Biochemist: The target is a bacterial acyl dehydratase, or possibly one domain of it: MPPPVTRAMLALYAGASGDHNPIHIDSDAAVAAGLEDVIAHGMLSMAFLGRMLTARVPVEDLVSFRVTFRAPTPVHARPRCTARVVSVDPPADGSDGPRTARLDLTVRLEDGPVTVRGEAVVRLRDTGAVPAPPH

The starting binder is a nanobody: QVQLVQSGGGLVQAGGSLRLSCAASVRISSNVRMGWYRQAPGKQRELVADIVGEIFELYADSGKGRFTISRDNAKNTVYLQMNRLKPEDTAVYYCHALDVSGGKINAWGQGTQVTVSS

The predicted pose of the binder on its target:
């Protein structure tokens, strides 16, 4: 079961980011603004996708990373992150450098909507350090 | 030494389904990337899908929409549900575990044959 977005997480992120908009911290302010409760910062949702990507490639091989926010992430929601390889391309400059992969990214709430869509381009390293499958 | 034991696979008609399982011999951290590669005769090995923790899923293009990866950390097991199988899915499927934080785990399962007849 993925962990939920908690009030403590939102408070810690507000402090760390410097974004103190009350709709992320204060339930009364969120309700006064027409929400059911506090919501996550958009950048916190982008950070989930960033962690998914850097779990697979070094940050220096993340050529581009961009997102579009589609829906708010309420407190206690349980986000799930998915990447899909759309294409694998040779280097744009025609060199013998590493190929790149274009990735479509989503964050979807468990039993809920897609909250973030994105795309990334990553360099694929073929260093020979990854062992081949056994025979 | 971590050992990965695969099960599932076999012969199935096109349009059918199979579920592959891969169980680790010891408890594996949720930060270990587990996933599935496949290799058809005369082809290079290719990634099918992987997962980090229980929520960070990645799918290669060829199986998207038909395959679902999942992980049960309590059982140290990763699953690949393959639906609407096609003859081009015929390959040996290998489970892989890799510690993404620089730990000692980099292990492969023994392989399981999946054959999809037309």
């Amino acid at each position: 079961m993925p962990p939920p977005v908690t009030r403590a997480m939102l408070a810690l992120y507000a402090g760390a980011s410097g974004d103190h908009n009350p709709i992320h911290i204060d339930s009364d302010a969120a309700v006064a603004a027409g929400l059911e409760d506090v919501i996550a910062h958009g950048m916190l949702s982008m950070a989930f996708l960033g962690r998914m990507l850097t779990a697979r490639v070094p940050v220096e091989d993340l050529v581009s990373f961009r997102v579009t926010f589609r829906a708010p992430t309420p407190v206690h929601a349980r986000p799930r992150c998915t990447a899909r390889v759309v294409s694998v391309d040779p280097p744009a400059d025609g060199s013998d450098g590493p190929r790149t992969a274009r990735l479509d990214l989503t964050v979807r709430l468990e039993d809920g909507p897609v909250t973030v869509r994105g795309e990334a381009v990553v360099r694929l390293r073929d260093t020979g350090a990854v062992p081949a499958p056994p025979h | 030494q971590v050992q990965l034991v695969q099960s599932g696979g076999g012969l199935v008609q096109a349009g059918g389904s199979l579920r592959l399982s891969c169980a680790a011999s010891v408890r594996i951290s949720s930060n270990v990337r587990m996933g599935w590669y496949r290799q058809a005769p005369g082809k290079q090995r290719e990634l099918v899908a992987d997962i980090v923790g229980e929520i960070f899923e990645l799918y290669a293009d060829s199986g998207k929409g038909r395959f679902t990866i999942s992980r049960d950390n309590a059982k140290n097991t990763v699953y690949l549900q393959m639906n609407r199988l096609k003859p081009e899915d015929t390959a040996v499927y290998y489970c892989h575990a890799l510690d993404v934080s620089g730990g000692k785990i980099n292990a492969w399962g023994q392989g399981t044959q999946v054959t999809v007849s037309s």

How does it sit?

Structural biologist: No assay lies behind any of this; the structures and all effects on binding are predictions. Numbering runs sequentially along each chain, without an antibody scheme. The binder's CDR2 pairs with a target strand, Ile55, Glu57 and Tyr59 making backbone hydrogen bonds to target Cys81, Ala83 and Val85. Binder Phe56 packs against the helical target residues Arg51 and Met52, and binder Asp50 forms a salt bridge with target Arg56. The framework meets the target's proline-rich tail.

Biochemist: Changes always refer to the binder, and the baseline is the best design so far. What happens in the first trial, with leucine in place of Asn31 and serine in place of Arg33, both in CDR1?

Structural biologist: The calculation strongly disfavors them. Asn31 only grazes target Arg51, and Arg33 only brushes target Ala55 and Arg56, yet the variant has no reliable pose. Such light contacts don't explain the loss.

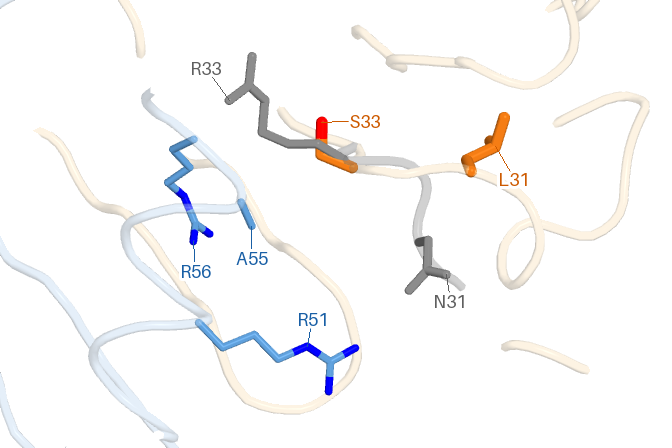
Leucine in place of Asn31 and serine in place of Arg33, overlaid on the earlier pose near target Arg51, Ala55 and Arg56, with old side chains gray, new ones orange and target residues blue. Here and below, any dashes link polar atoms that lie close in one sampled model; the text follows the consensus of the predictions, so the two can differ.

Biochemist: And tyrosine in place of Ile51 in CDR2, with aspartate in place of Asn106 in CDR3?

Structural biologist: A large predicted loss. Ile51 hardly reaches target Arg56, and Asn106 has no lasting target contact. No convincing placement emerges; the bulkier ring might disturb the nanobody itself, but that is conjecture.

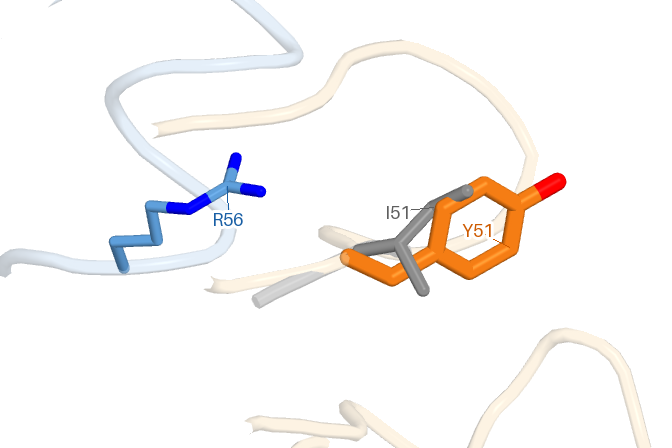
Tyrosine in place of Ile51, overlaid on the earlier pose beside target Arg56.

Biochemist: What about leucine in place of Phe56, alone?

Structural biologist: The modelled interaction gets much weaker. The CDR2 ring lies against target Arg51, Met52 and Cys81, while its backbone hydrogen-bonds to target Arg56. With leucine the pose becomes uncertain, suggesting that a smaller, branched side chain fills this spot poorly.

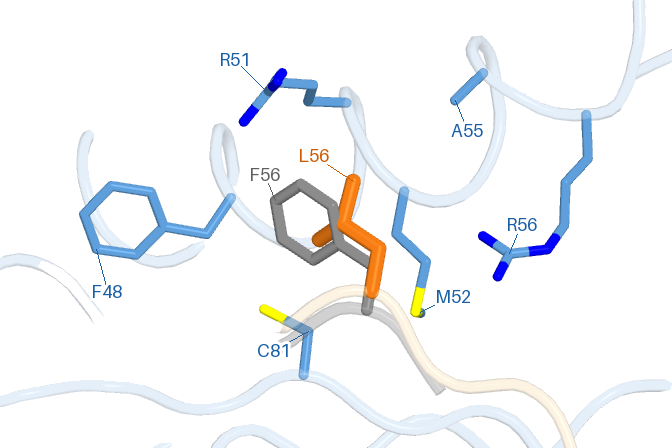
Leucine in place of Phe56, among target Phe48, Arg51, Met52, Arg56 and Cys81.

Biochemist: Then tyrosine in place of Phe56, with phenylalanine in place of Tyr59?

Structural biologist: That is favored by the calculation and becomes the baseline. Tyr56 keeps the old contacts and also reaches target Phe48. Phe59 retains the strand pairing and the packing on target Thr82, adding target Arg84. Both rings seem to cover more surface, though neither change can claim the credit alone.

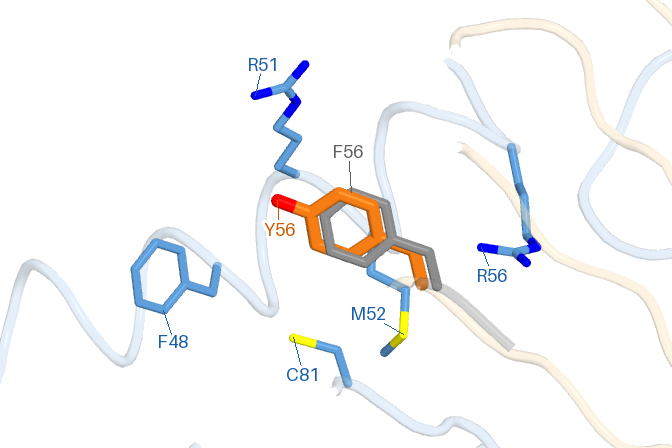
Tyrosine in place of Phe56, among target Phe48, Arg51, Met52, Arg56 and Cys81.

Biochemist: How does proline in place of Arg33 fare, alongside isoleucine in place of Leu98 in CDR3?

Structural biologist: The predicted loss is large, with no dependable pose. In this baseline Arg33, although near the like-charged target Arg56, hydrogen-bonds to the backbone of target Gly128 and Ala129 and packs on the tail. Proline cannot donate those bonds and may distort CDR1. Leu98 has no persistent target contact to lose.

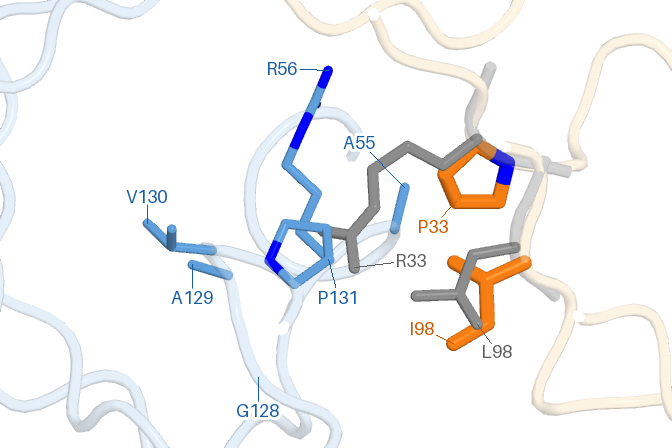
Proline in place of Arg33 and isoleucine in place of Leu98, overlaid on the earlier pose near target Arg56, Gly128, Ala129 and Pro131.

Biochemist: Next, glutamate in place of Asp50 and leucine in place of Phe59?

Structural biologist: Strongly disfavored by the calculation. The binder finds no settled position. Glutamate keeps the charge, but its length may misalign the salt bridge to target Arg56, while leucine removes the flat ring lying on target Thr82 and Arg84. Either could be responsible.

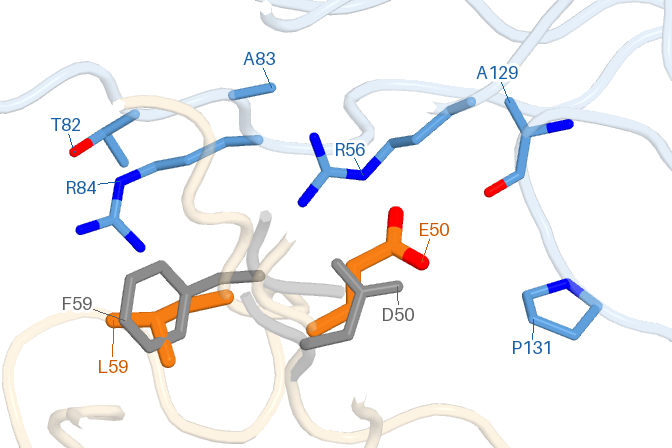
Glutamate in place of Asp50 and leucine in place of Phe59, overlaid on the earlier pose near target Arg56, Thr82 and Arg84.

Biochemist: Staying in CDR2, what about alanine in place of Val52 and asparagine in place of Leu58?

Structural biologist: The modelled interaction weakens sharply. Val52 rests on target Ala55, and Leu58 on target Arg56 and Ala83. Shrinking one and making the other polar probably strips away nonpolar packing, and no trustworthy pose remains.

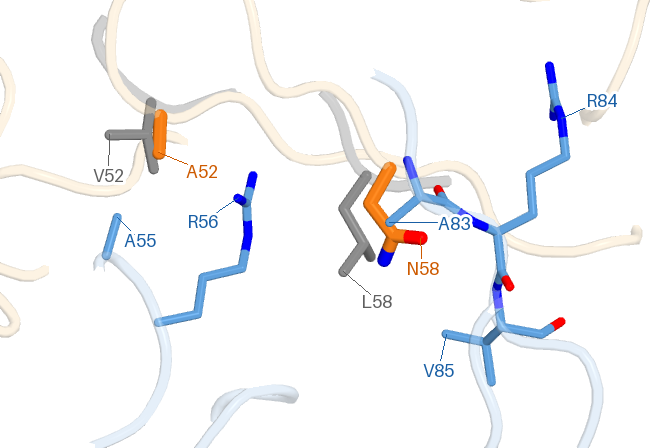
Alanine in place of Val52 and asparagine in place of Leu58, overlaid on the earlier pose near target Ala55, Arg56 and Ala83.

Biochemist: And aspartate in place of Asn31, with asparagine in place of Glu54?

Structural biologist: A heavy predicted loss, without a credible pose. Asn31 only skims target Arg51, and Glu54 bonds to target Arg80 through its backbone, which asparagine could also do. The contacts leave this one unexplained.

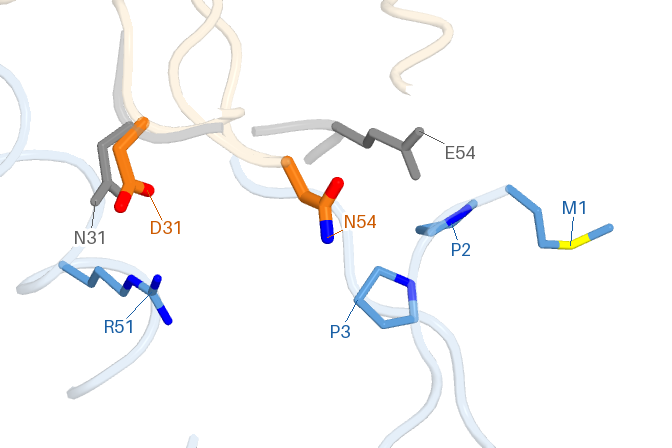
Aspartate in place of Asn31 and asparagine in place of Glu54, overlaid on the earlier pose near target Met1, Pro2 and Arg51.

Biochemist: What does tyrosine in place of Leu58 do, with alanine in place of Val100 in CDR3?

Structural biologist: The modelled interaction gets weaker. Tyr58 keeps leucine's partners and adds target Val85, while Ala100 loses a faint touch on target Ala55. The pose shifts, rearranging the framework's packing on the tail and breaking binder Arg33's hydrogen bonds there. The ring may be too bulky to fit without moving the binder.

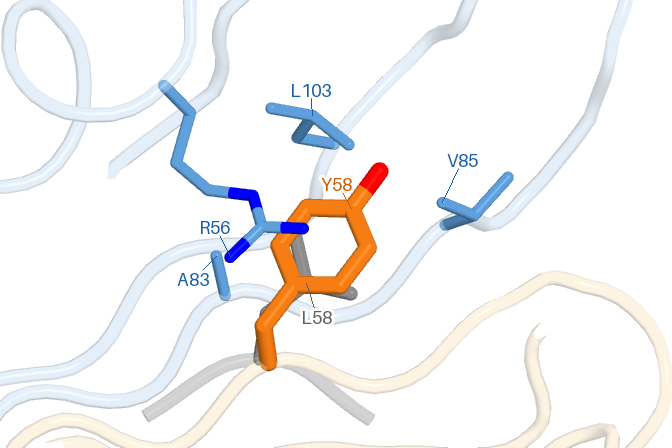
Tyrosine in place of Leu58, near target Arg56, Ala83, Val85 and Leu103.

Biochemist: How about methionine in place of Ile55, in CDR2?

Structural biologist: A predicted gain, and it is carried forward. Isoleucine packs on target Pro2; methionine instead reaches target Phe48, Pro79 and Cys81, keeping the backbone pairing. Its long, flexible side chain seems to suit that hydrophobic patch. Binder Glu54 also gains packing on target Met1, though hydrogen bonds from binder Glu54 to target Arg80 and binder Arg33 to target Ala129 lapse.

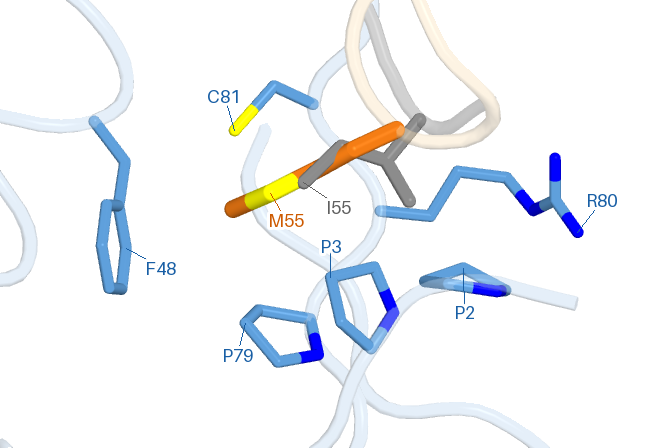
Methionine in place of Ile55, near target Pro2, Phe48, Pro79 and Cys81.

Biochemist: On that baseline, what about leucine in place of Tyr56?

Structural biologist: It is disfavored, though less severely than leucine was earlier. Leu56 still packs on target Arg51, Met52 and Cys81 but misses target Phe48, and binder Met55 trades target Cys81 for Pro2. Both leucine trials suggest that an aromatic ring fits here better.

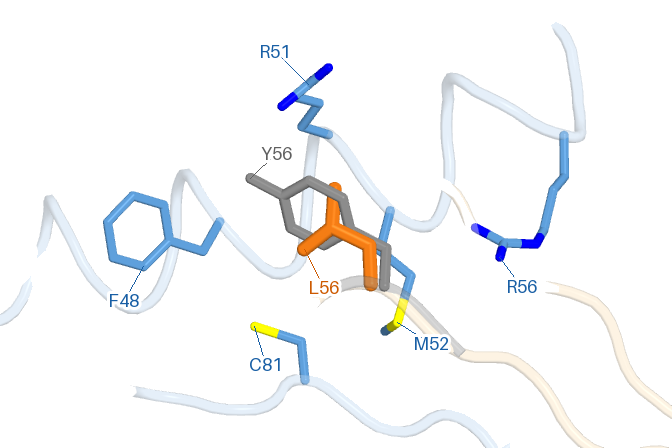
Leucine in place of Tyr56, among target Phe48, Arg51, Met52, Arg56 and Cys81.

Biochemist: And valine in place of Leu58, with isoleucine in place of Leu98?

Structural biologist: The calculation disfavors that heavily. Val58 still meets target Arg56 but falls short of target Ala83, and Ile98 drops a marginal contact with target Pro131. Binder Tyr56 also loses target Phe48 and Arg51, along with its backbone bond to target Arg56. Valine may be too short to seat CDR2.

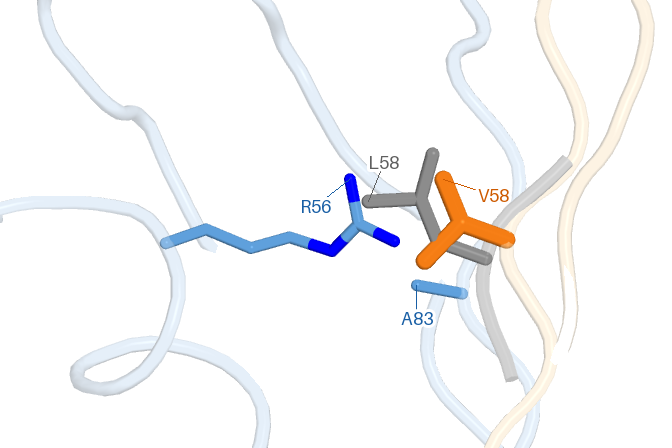
Valine in place of Leu58, beside target Arg56 and Ala83.

Biochemist: What follows from glutamine in place of Glu57 and glutamate in place of Phe59?

Structural biologist: A much weaker modelled interaction. Yet both positions keep their strand pairing and their packing along target Arg80, Thr82 and Arg84, so the contacts don't account for it. Losing the negative charge beside Arg80, or the ring over Thr82 and Arg84, might matter.

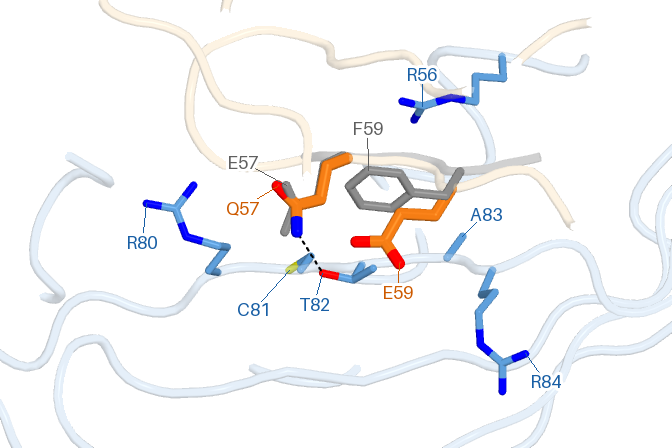
Glutamine in place of Glu57 and glutamate in place of Phe59, along target Arg80, Thr82 and Arg84.

Biochemist: Then glycine in place of Met55 and alanine in place of Leu58?

Structural biologist: The predicted loss is severe, and the placement becomes unreliable. Glycine has nothing to offer target Phe48, Pro79 and Cys81, and alanine has little reach toward target Arg56 and Ala83. Backbone pairing presumably needs this hydrophobic support.

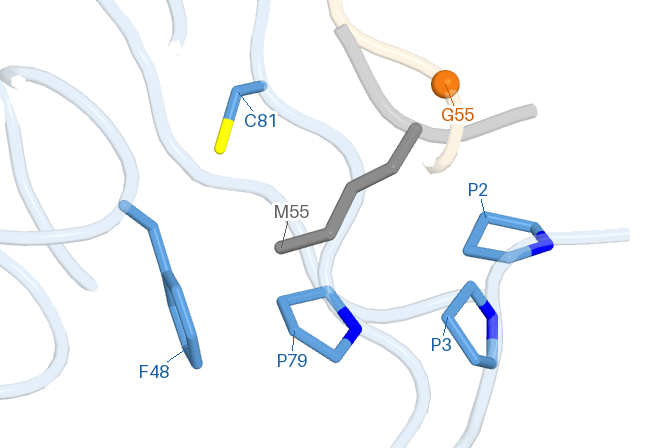
Glycine in place of Met55, overlaid on the earlier pose near target Phe48, Pro79 and Cys81.

Biochemist: What about methionine in place of Ile51, with isoleucine in place of Leu98?

Structural biologist: The modelled interaction gets stronger, making this the baseline. Position 51 swaps a glancing contact with target Arg56 for one with target Arg80, and Ile98 stays clear of the target. Binder Glu54 regains its backbone bond to Arg80, but binder Met55 stops packing on target Cys81, and binder Tyr56 on target Phe48 and Arg51. That doesn't readily explain the gain. Since Ile98 is acceptable here, Pro33 and Val58 look the likelier causes of the earlier losses that included it.

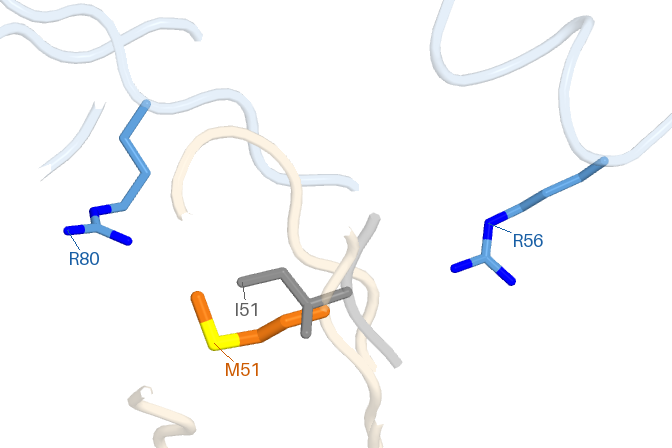
Methionine in place of Ile51, near target Arg56 and Arg80.

Biochemist: And phenylalanine in place of Leu58, with tyrosine in place of Phe59?

Structural biologist: Strongly disfavored by the calculation. The binder adopts a different pose: Phe58 leaves target Arg56 and Ala83 for target Arg99, and Tyr59 has no stable target contact. Tyr59 pairs with the strand in the starting design, so I suspect the bulk at 58.

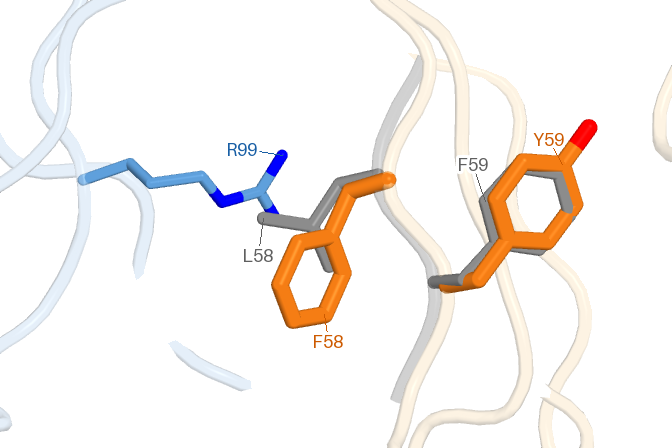
Phenylalanine in place of Leu58 and tyrosine in place of Phe59, near target Arg99, with the old binder overlaid on the new pose.

Biochemist: How about valine in place of Asp50 and tryptophan in place of Phe59?

Structural biologist: That brings a large predicted loss and no well-defined pose. Valine cannot form the salt bridge to target Arg56, and tryptophan may be too big over target Thr82 and Arg84. Their effects can't be separated.

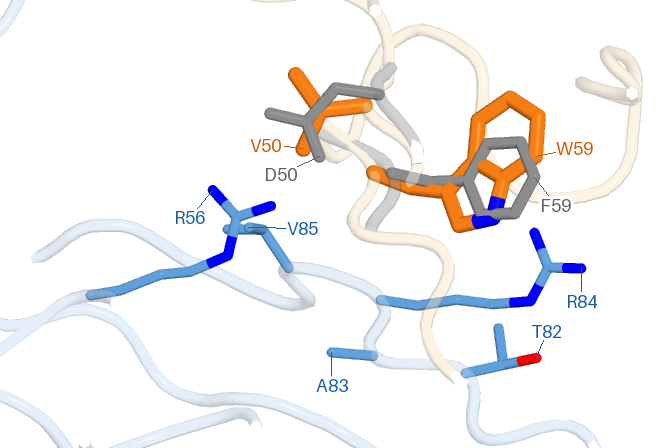
Valine in place of Asp50 and tryptophan in place of Phe59, overlaid on the earlier pose near target Arg56, Thr82 and Arg84.

Biochemist: Which design comes out best overall?

Structural biologist: The one carrying Met51, Met55, Tyr56, Phe59 and Ile98, with a large predicted gain over the start and a confidently modelled interface. Its sequence is: QVQLVQSGGGLVQAGGSLRLSCAASVRISSNVRMGWYRQAPGKQRELVADMVGEMYELFADSGKGRFTISRDNAKNTVYLQMNRLKPEDTAVYYCHAIDVSGGKINAWGQGTQVTVSS

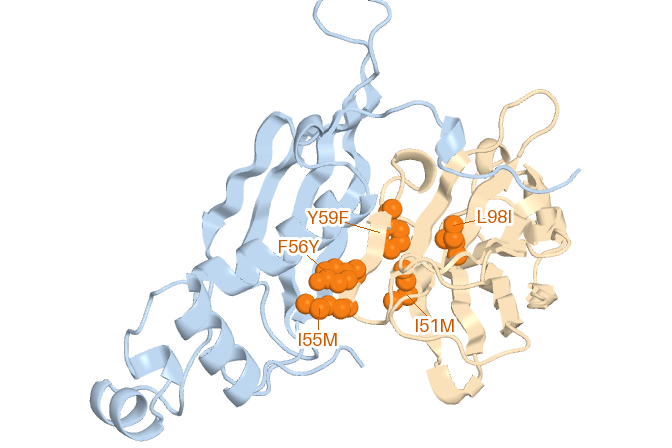
The whole final complex, with the target pale blue, the binder pale orange and side chains that differ from the start as orange spheres.

Biochemist: So what does this target want from a binder?

Structural biologist: The predictions favor a CDR2 whose backbone pairs with target Cys81, Ala83 and Val85, supported by well-fitted side chains. On the binder, that means methionine at 55 toward target Phe48, an aromatic ring at 56 against target Met52 and Cys81, and leucine at 58 on target Arg56 and Ala83. Binder Asp50 supplies the salt bridge to target Arg56, while binder Glu57 and Phe59 lie along target Arg80, Thr82 and Arg84. Framework residues Tyr37, Arg45 and Trp108 hold the target's tail.

The predictions argue against leucine at binder position 56 and against smaller, polar or aromatic residues at 58. Replacing binder Asn31, Arg33 or Asp50, or putting leucine, glutamate or tryptophan at 59, also looks risky. Apart from the evidence at 56, those warnings rest on paired changes, so they are less certain for any single position.